# Interface edits in a minibinder against a STAS/SEC14 domain protein

The target is a STAS/SEC14 domain-containing protein from Colwelliaceae. Its site consists mostly of loops and neighbouring helices, which present backbone groups, hydrophobic patches and several glutamates.

Target sequence: MRWEVDMNRHGKITFTWENDLFISKVEGPFNELGLAYYSSEIKKSVISKDFKQWRRIEVWDEESIASPETLNIGKELYDWCKNNGCVLEAIVLSTHLQKHIVKDIFKSKIEIFQNITEAKAWLSAHTDKSVTKNEN

Starting binder, 89 residues: MSERAVEEAERVIRELSGRPPEDVTPEEAVELAEEAARRAEDAIEAISLINAFNLYLYDKGLLSPEINERLWELAKEVARRVREEERRQ

In silico complex, binder last:
């Protein structure tokens, strides 16, 4: 039965869409089974919306940590998102350890912010669809 | 790899308990996971060890909801320790 799989998961991700902006709340810690489950749920949501281009914000709570093996699942999701129309990504972090984790796994590919207001402002400043269409 | 994680948990069980893994109950495994996490040099090692025990118990068909919740609470305690250490700065 489906909810028997819940017996093996650590972590929770809730998410919503504001037009083409995907916003998720990431509540850790995670194990591999937990992150794999929510990664699959996120992919289903992206496919269902079928945006050609979209943007995302991840908001990590202070308990959002995981093993390197588990974090690799997150990296695979990030790559999948980029290959499936995600054009900008921002992450909101609470701790030094989280910043180290994100920089180690994603290098300089993700913009890091202290709060969602700054993340949204950054996305607005870098999301001008009418300008980007001129170069073809 | 989950295979490496299972082997790591088995090694730690032998090291900390002096017993073969098949002789250790799921409840005893949680206690060993807590001890291993306490001995860890940093939070990433601690969370990796807890994850290894979770995967070990899952692989052996020994992971109940109660045991899963206890392991998650151990992981949360690791995360809270990190937060407390950073507040001191």
């Amino acid at each position: 039965m489906r909810w028997e799989v819940d017996m093996n998961r650590h972590g929770k991700i809730t998410f919503t869409w504001e037009n083409d902006l995907f916003i998720s709340k990431v509540e850790g810690p995670f194990n591999e089974l937990g992150l794999a489950y929510y990664s699959s749920e996120i992919k289903k949501s992206v496919i269902s919306k079928d945006f050609k281009q979209w943007r995302r914000i991840e908001v990590w709570d202070e308990e959002s940590i995981a093993s390197p093996e588990t974090l690799n699942i997150g990296k695979e999701l990030y790559d999948w998102c980029k290959n499936n129309g995600c054009v900008l990504e921002a992450i909101v972090l609470s701790t030094h350890l989280q910043k180290h984790i994100v920089k180690d796994i994603f290098k300089s590919k993700i913009e890091i912010f202290q709060n969602i207001t700054e993340a949204k402002a950054w996305l607005s400043a870098h999301t001008d669809k009418s300008v980007t269409k001129n170069e073809n | 790899m989950s295979e490496r994680a299972v082997e790591e948990a088995e090694r730690v069980i032998r090291e900390l308990s002096g017993r073969p893994p098949e002789d250790v109950t799921p409840e005893e495994a949680v206690e060993l996971a807590e001890e291993a996490a306490r001995r860890a040099e940093d939070a990433i090692e601690a969370i990796s060890l807890i994850n290894a025990f979770n995967l070990y118990l899952y692989d052996k068909g020994l992971l109940s909801p109660e045991i899963n919740e206890r392991l998650w609470e151990l992981a949360k305690e690791v995360a809270r320790r990190v937060r407390e250490e950073e507040r001191r700065q």

The binder meets the site mainly through helices 3 and 4. All structures here are models, and effects on binding are computed from them rather than measured. Each trial edits the template, the best binder so far.

## Helices 3 and 4 against the target loops

Trial 1 makes N54A + E86L. Binder N54 hydrogen-bonds to target N31, while E86 rests against target T95 and H96 and bonds to the backbone of H96 and L97. The variant is predicted to bind much more weakly. No reliable complex emerges; lost hydrogen bonding is a plausible cause, but neither edit is isolated.

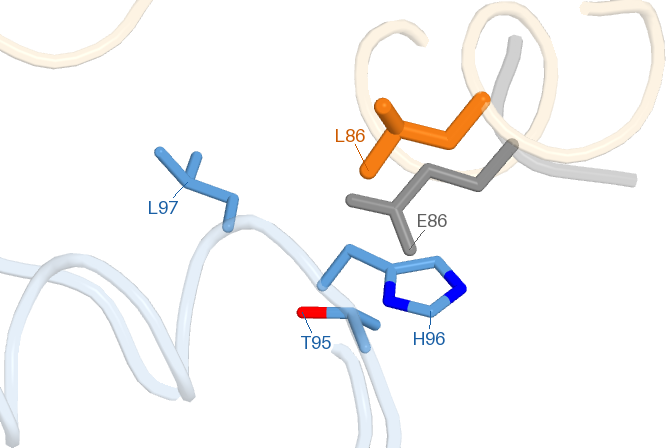
E86L beside target T95, H96 and L97, with the old side chain gray, the new one orange and target residues blue. Each close-up shows one of several predicted models, with close polar atoms joined by dashes; the text follows the consensus of the predictions, so the two can differ.

Trial 2 makes L55M + L63I. Binder L55, on helix 3, only grazes target E32, and loop residue L63 contacts target N8. This design is expected to be a stronger binder and becomes the template. M55 lies against target E32 and L33, while I63 keeps the N8 contact. Methionine's flexible reach may improve the fit, although either edit could contribute.

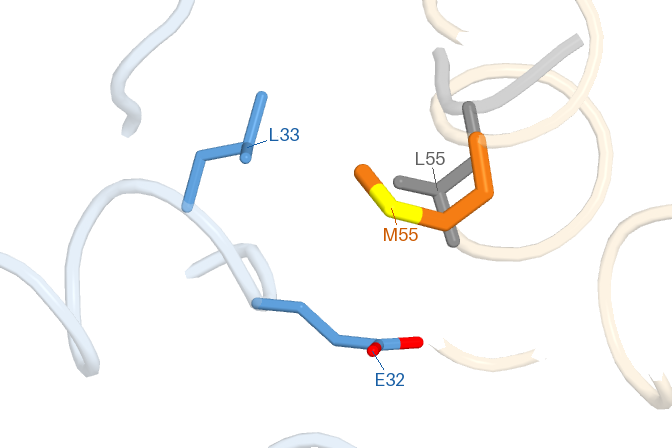
L55M beside target E32 and L33.

Trial 3 makes P65K + N68D on helix 4. Both original residues touch target M7; N68 also contacts target N8 and hydrogen-bonds to H10 and the M7 backbone. The pair is predicted to bind about as tightly as the template and is not kept. K65 still meets M7, and D68 retains a bond to H10 but loses the one to M7. Opposing effects may cancel.

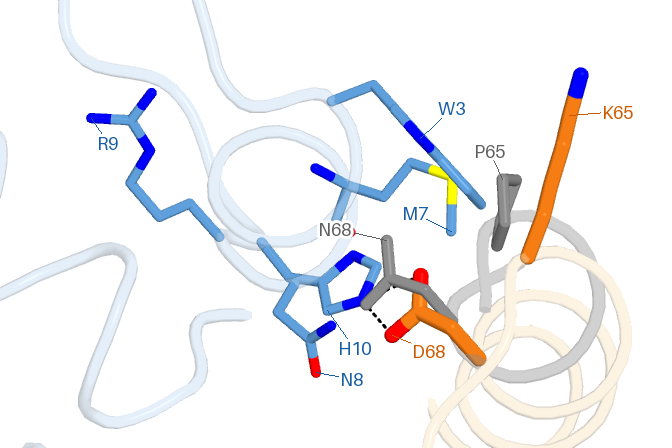
P65K + N68D with target W3, M7, N8, R9 and H10.

Trial 4, E86R, replaces the helix 4 glutamate bonded to the backbone of target H96 and L97. A much weaker binder is expected. R86 touches H96 but makes neither bond, probably because arginine cannot accept hydrogen bonds from backbone amides as a carboxylate does.

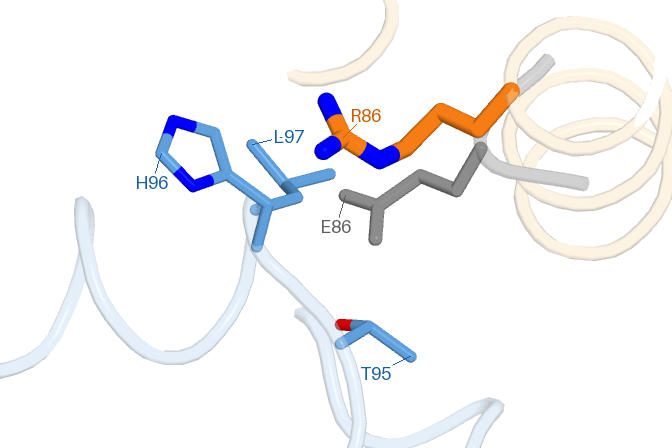
E86R beside target T95, H96 and L97.

Trial 5 combines I47F + N51E + W72Y. Binder I47 contacts target I65 and A66, N51 hydrogen-bonds to target E32, S67 and T70, and W72 lies against target H10 and P29, bonding to the latter's backbone. The combination is predicted to bind far more weakly. Both new rings find contacts, but E51 puts a negative charge beside target E32. Repulsion is a likely, though unisolated, cause.

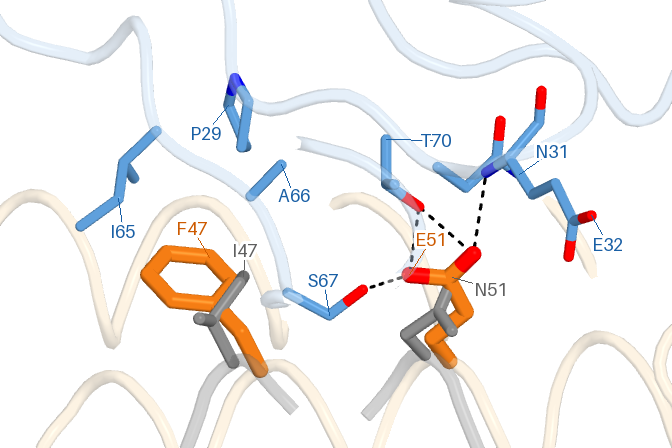
I47F + N51E among target P29, N31, E32, I65, A66, S67 and T70.

Trial 6 makes S48V + K76D + R83A. Binder S48 skims target S67 to E69, K76 contacts target P29, and R83 forms a salt bridge with target E62. This is expected to be a much weaker binder. Its placement is uncertain, so contacts offer no explanation, though a more negative helix 4 may suit this acidic region poorly.

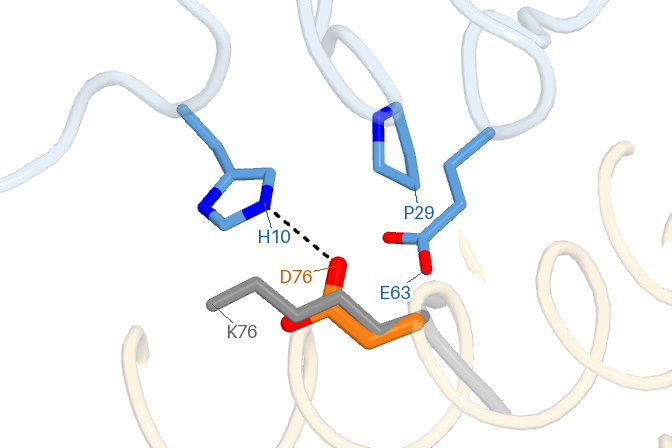
K76D with target H10, P29 and E63.

## Around the target's M7 to H10 loop

Trial 7 makes S2A + Y58F + N68D. Binder S2 meets target E32 and E69, Y58 contacts target N8 and L33, and N68 bonds to target M7 and H10. The variant is predicted to bind much more weakly. A2 hardly reaches the target, F58 trades N8 for target V5, and D68 holds only H10. A looser grip on the loop may be responsible.

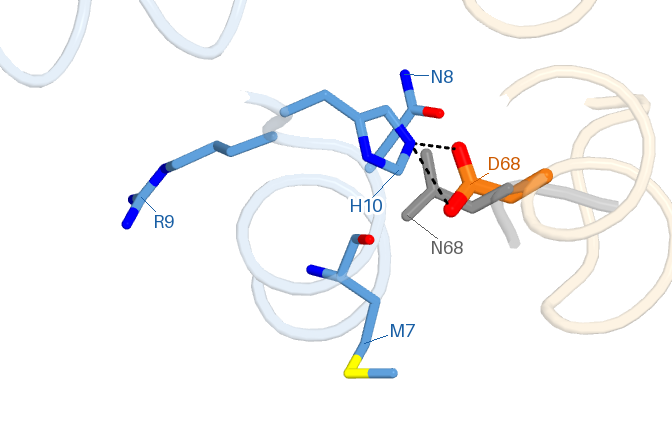
N68D beside target M7, N8, R9 and H10.

Trial 8, N68Q + K76F + R83A, alters helix 4 where it meets the target's M7 to H10 loop, P29 and E62, respectively. A far weaker binder is expected. No dependable binding arrangement is found, leaving the cause unresolved.

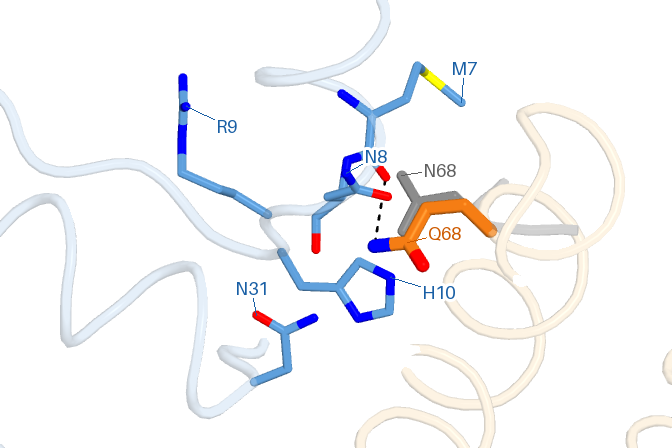
N68Q with target M7 to H10 and N31.

Trial 9 makes R4H + N54F. Binder R4 brushes target E69, and N54 hydrogen-bonds to target N31. Predicted binding is essentially unchanged, and the template stays. H4 remains peripheral, while F54 settles against target N8, H10 and L33. Aromatic packing may compensate for the lost hydrogen bond.

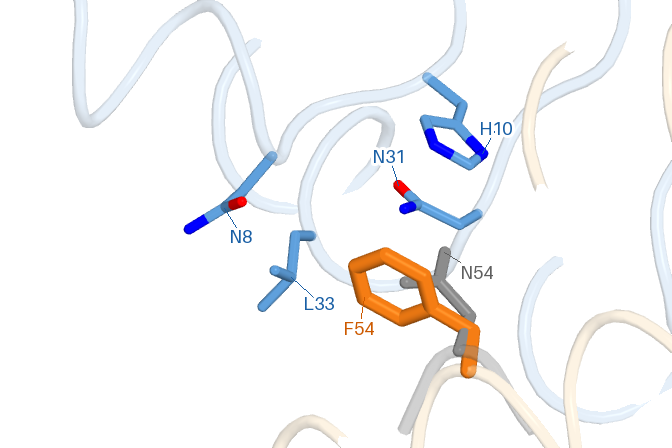
N54F among target N8, H10, N31 and L33.

Trial 10 makes N68D alone, replacing the amide that engages target M7, N8 and H10. It is predicted to bind more weakly. D68 keeps N8 and H10 but loses M7, probably because aspartate's side chain cannot donate a hydrogen bond to a backbone carbonyl. This suggests that P65K offsets a penalty in trial 3.

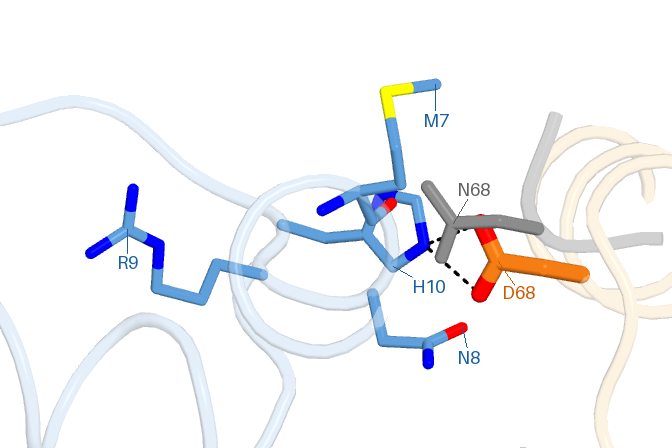
N68D against target M7 to H10.

Trial 11 combines M55Y + Y58N + N68Q. Binder M55 and Y58 both contact target L33, along with E32 and N8 respectively, and N68 holds the adjacent loop. The result is expected to be a much weaker binder. Y55 hydrogen-bonds to target E32, N58 to target N8, and Q68 to the loop's backbone, yet none touches L33. The polar contacts may not repay the lost hydrophobic packing.

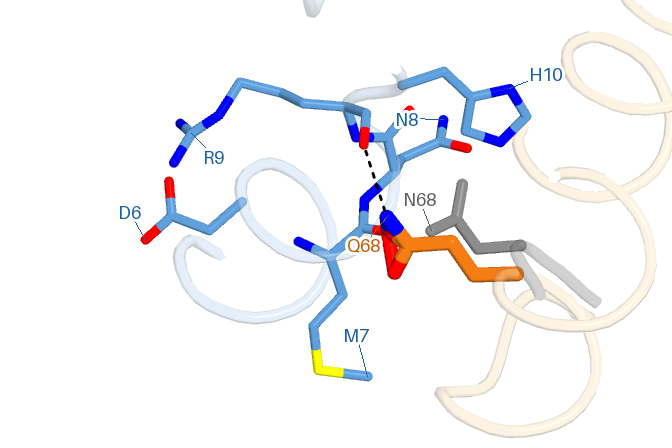
N68Q beside target D6 to H10.

## Helix 4 and the target's E62 and H96 regions

Trial 12 makes N68D + R83Q, changing the binder's hydrogen-bond partner for target M7 and H10 and its salt-bridge partner for target E62. The pair is predicted to bind much more weakly. D68 contacts only H10, Q83 bonds to the E62 backbone, and binder N51 loses bonds to target E32 and T70. The drop exceeds that for N68D alone, so R83Q appears costly in this setting, perhaps through a shifted interface.

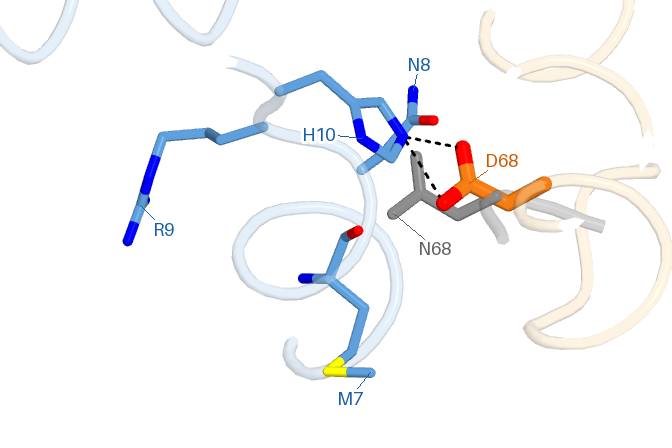
N68D with target M7, N8, R9 and H10.

Trial 13, E86Y, puts a ring where glutamate contacts target T95 and bonds to the H96 and L97 backbone. A weaker binder is expected. Y86 merely leans on H96, which apparently cannot replace those bonds.

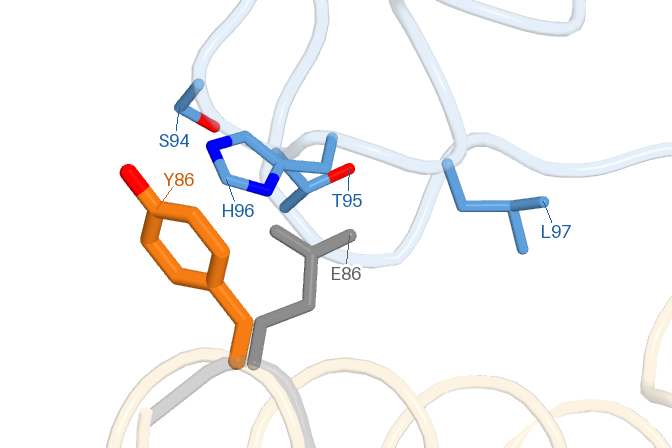
E86Y beside target S94, T95, H96 and L97.

Trial 14 makes N54Y + E86Q, at positions bonded to target N31 and to the target's H96 and L97 backbone, respectively. The design is predicted to bind far more weakly. It has no reliable modelled position; removing the carboxylate may matter, but the bulky tyrosine could also contribute.

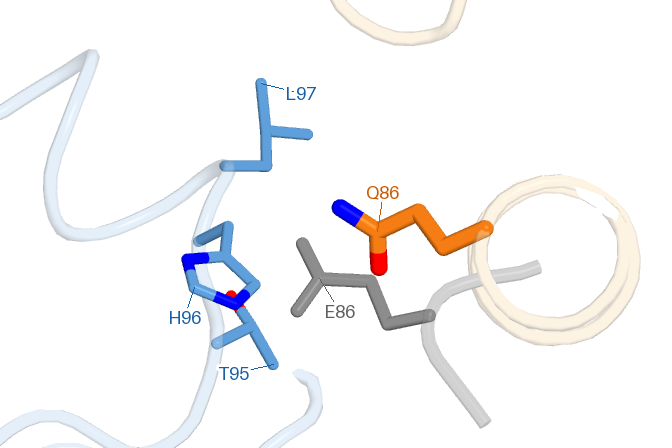
E86Q, laid onto the template's pose, with target T95, H96 and L97.

Trial 15 makes D23E + W72Y + R83N. Binder D23 sits in a loop without persistent target contact, W72 covers target H10 and P29, and R83 pairs with target E62. The variant is predicted to bind more tightly, and all three edits enter the template. Y72 preserves the packing and bonds to the backbone of target G11 instead of P29, while N83 bonds to the E62 backbone. No single edit can be credited, but neither the tryptophan nor this salt bridge appears essential.

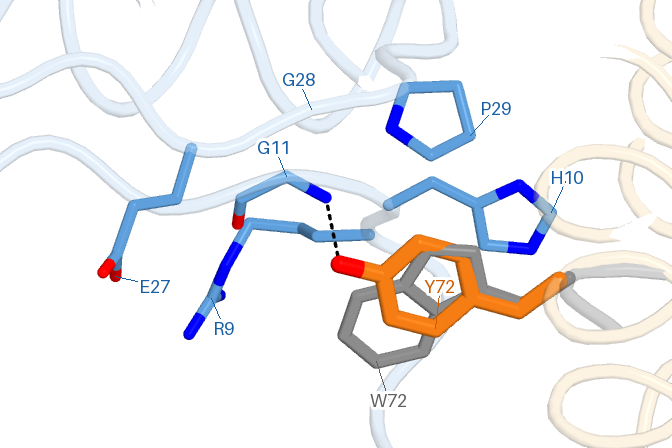
W72Y with target R9 to G11 and E27 to P29.

Trial 16, E86V, shortens the side chain that reaches target T95, H96 and L97. It is expected to give a weaker binder. V86 makes no lasting target contact, consistent with this pocket favoring a longer hydrogen-bond acceptor.

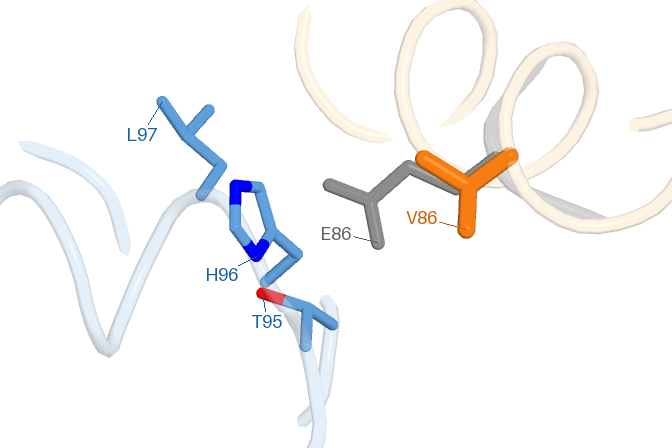
E86V with target T95, H96 and L97.

Trial 17 makes N68T + R80M. Binder N68 bonds to target M7 and H10, and R80 forms a salt bridge with target E63. The pair is predicted to bind much more weakly. T68 keeps the M7 bond but loses the side-chain bond to H10, and M80 has no stable partner. Either loss could explain the decline.

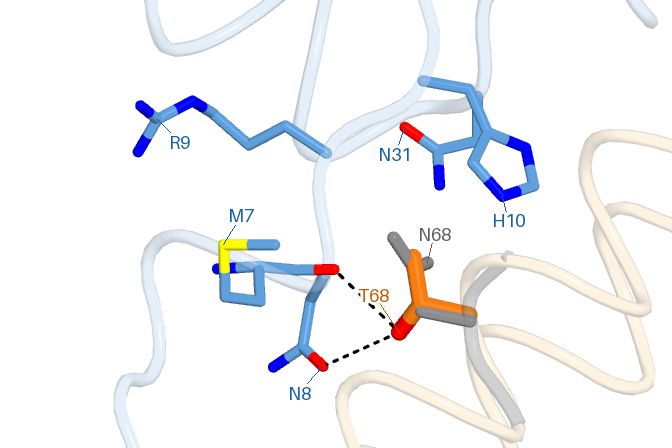
N68T beside target M7 to H10 and N31.

## Helix 1 at the rim

Trial 18, A5E, replaces a helix 1 alanine that scarcely reaches target E32. The variant is predicted to bind more tightly and becomes the template. E5 lies near the like charges of target E32 and E69, so its own contacts do not explain the gain. Elsewhere, binder I47, N51 and N68 gain contacts with target S67, N31 and R9, respectively, while others are lost, suggesting an indirect effect.

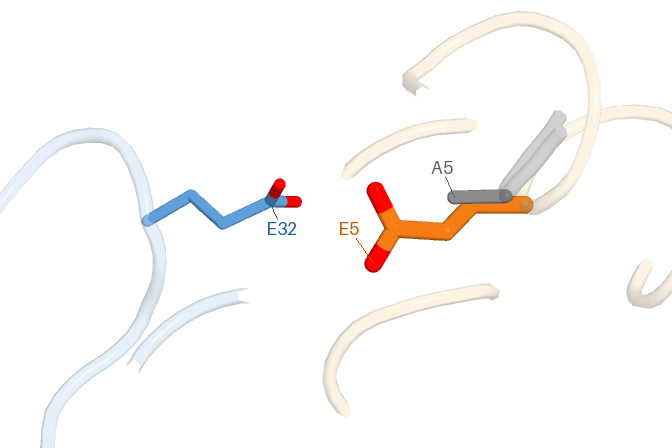
A5E beside target E32.

## The whole interface

The best design carries A5E + D23E + L55M + L63I + W72Y + R83N. It has a confidently modelled interface and is predicted to bind much more tightly than the starting binder.

Final sequence: MSEREVEEAERVIRELSGRPPEEVTPEEAVELAEEAARRAEDAIEAISLINAFNMYLYDKGLISPEINERLYELAKEVARRVNEEERRQ

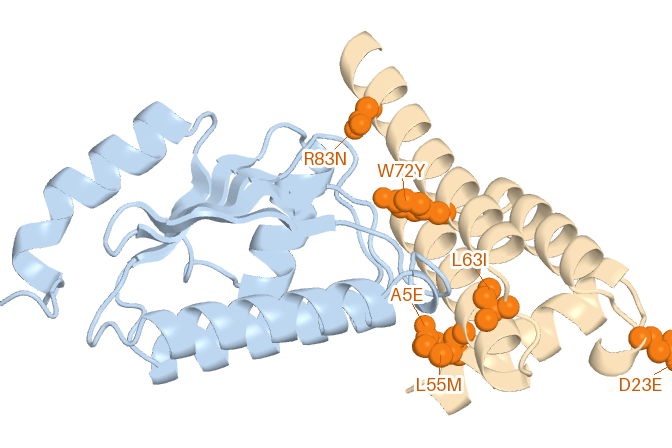
The final complex, with the target pale blue, the binder pale orange and side chains that differ from the start as orange spheres.

The predictions favor a binder that satisfies the target's exposed backbone. The clearest evidence supports glutamate at binder position 86, facing target H96 and L97, and asparagine at 68, against the loop around target H10. Combined edits lend less direct support to methionine at 55, tyrosine at 58 beside target L33, tyrosine at 72 over target H10 and P29, a neutral amide at 51, and arginine at 80 opposite target E63. Binder I44 and V82 supply hydrophobic packing on target L97, although neither is varied.

Binder position 54 can accommodate phenylalanine and position 83 asparagine in the combinations tried, and glutamate is favored at 5 despite its acidic neighbours. The predictions disfavor basic, aromatic or aliphatic replacements for binder E86 and, on its own, aspartate at 68. More tentatively, they disfavor new acids at binder positions 51 and 76, and giving up packing on target L33 for extra hydrogen bonds.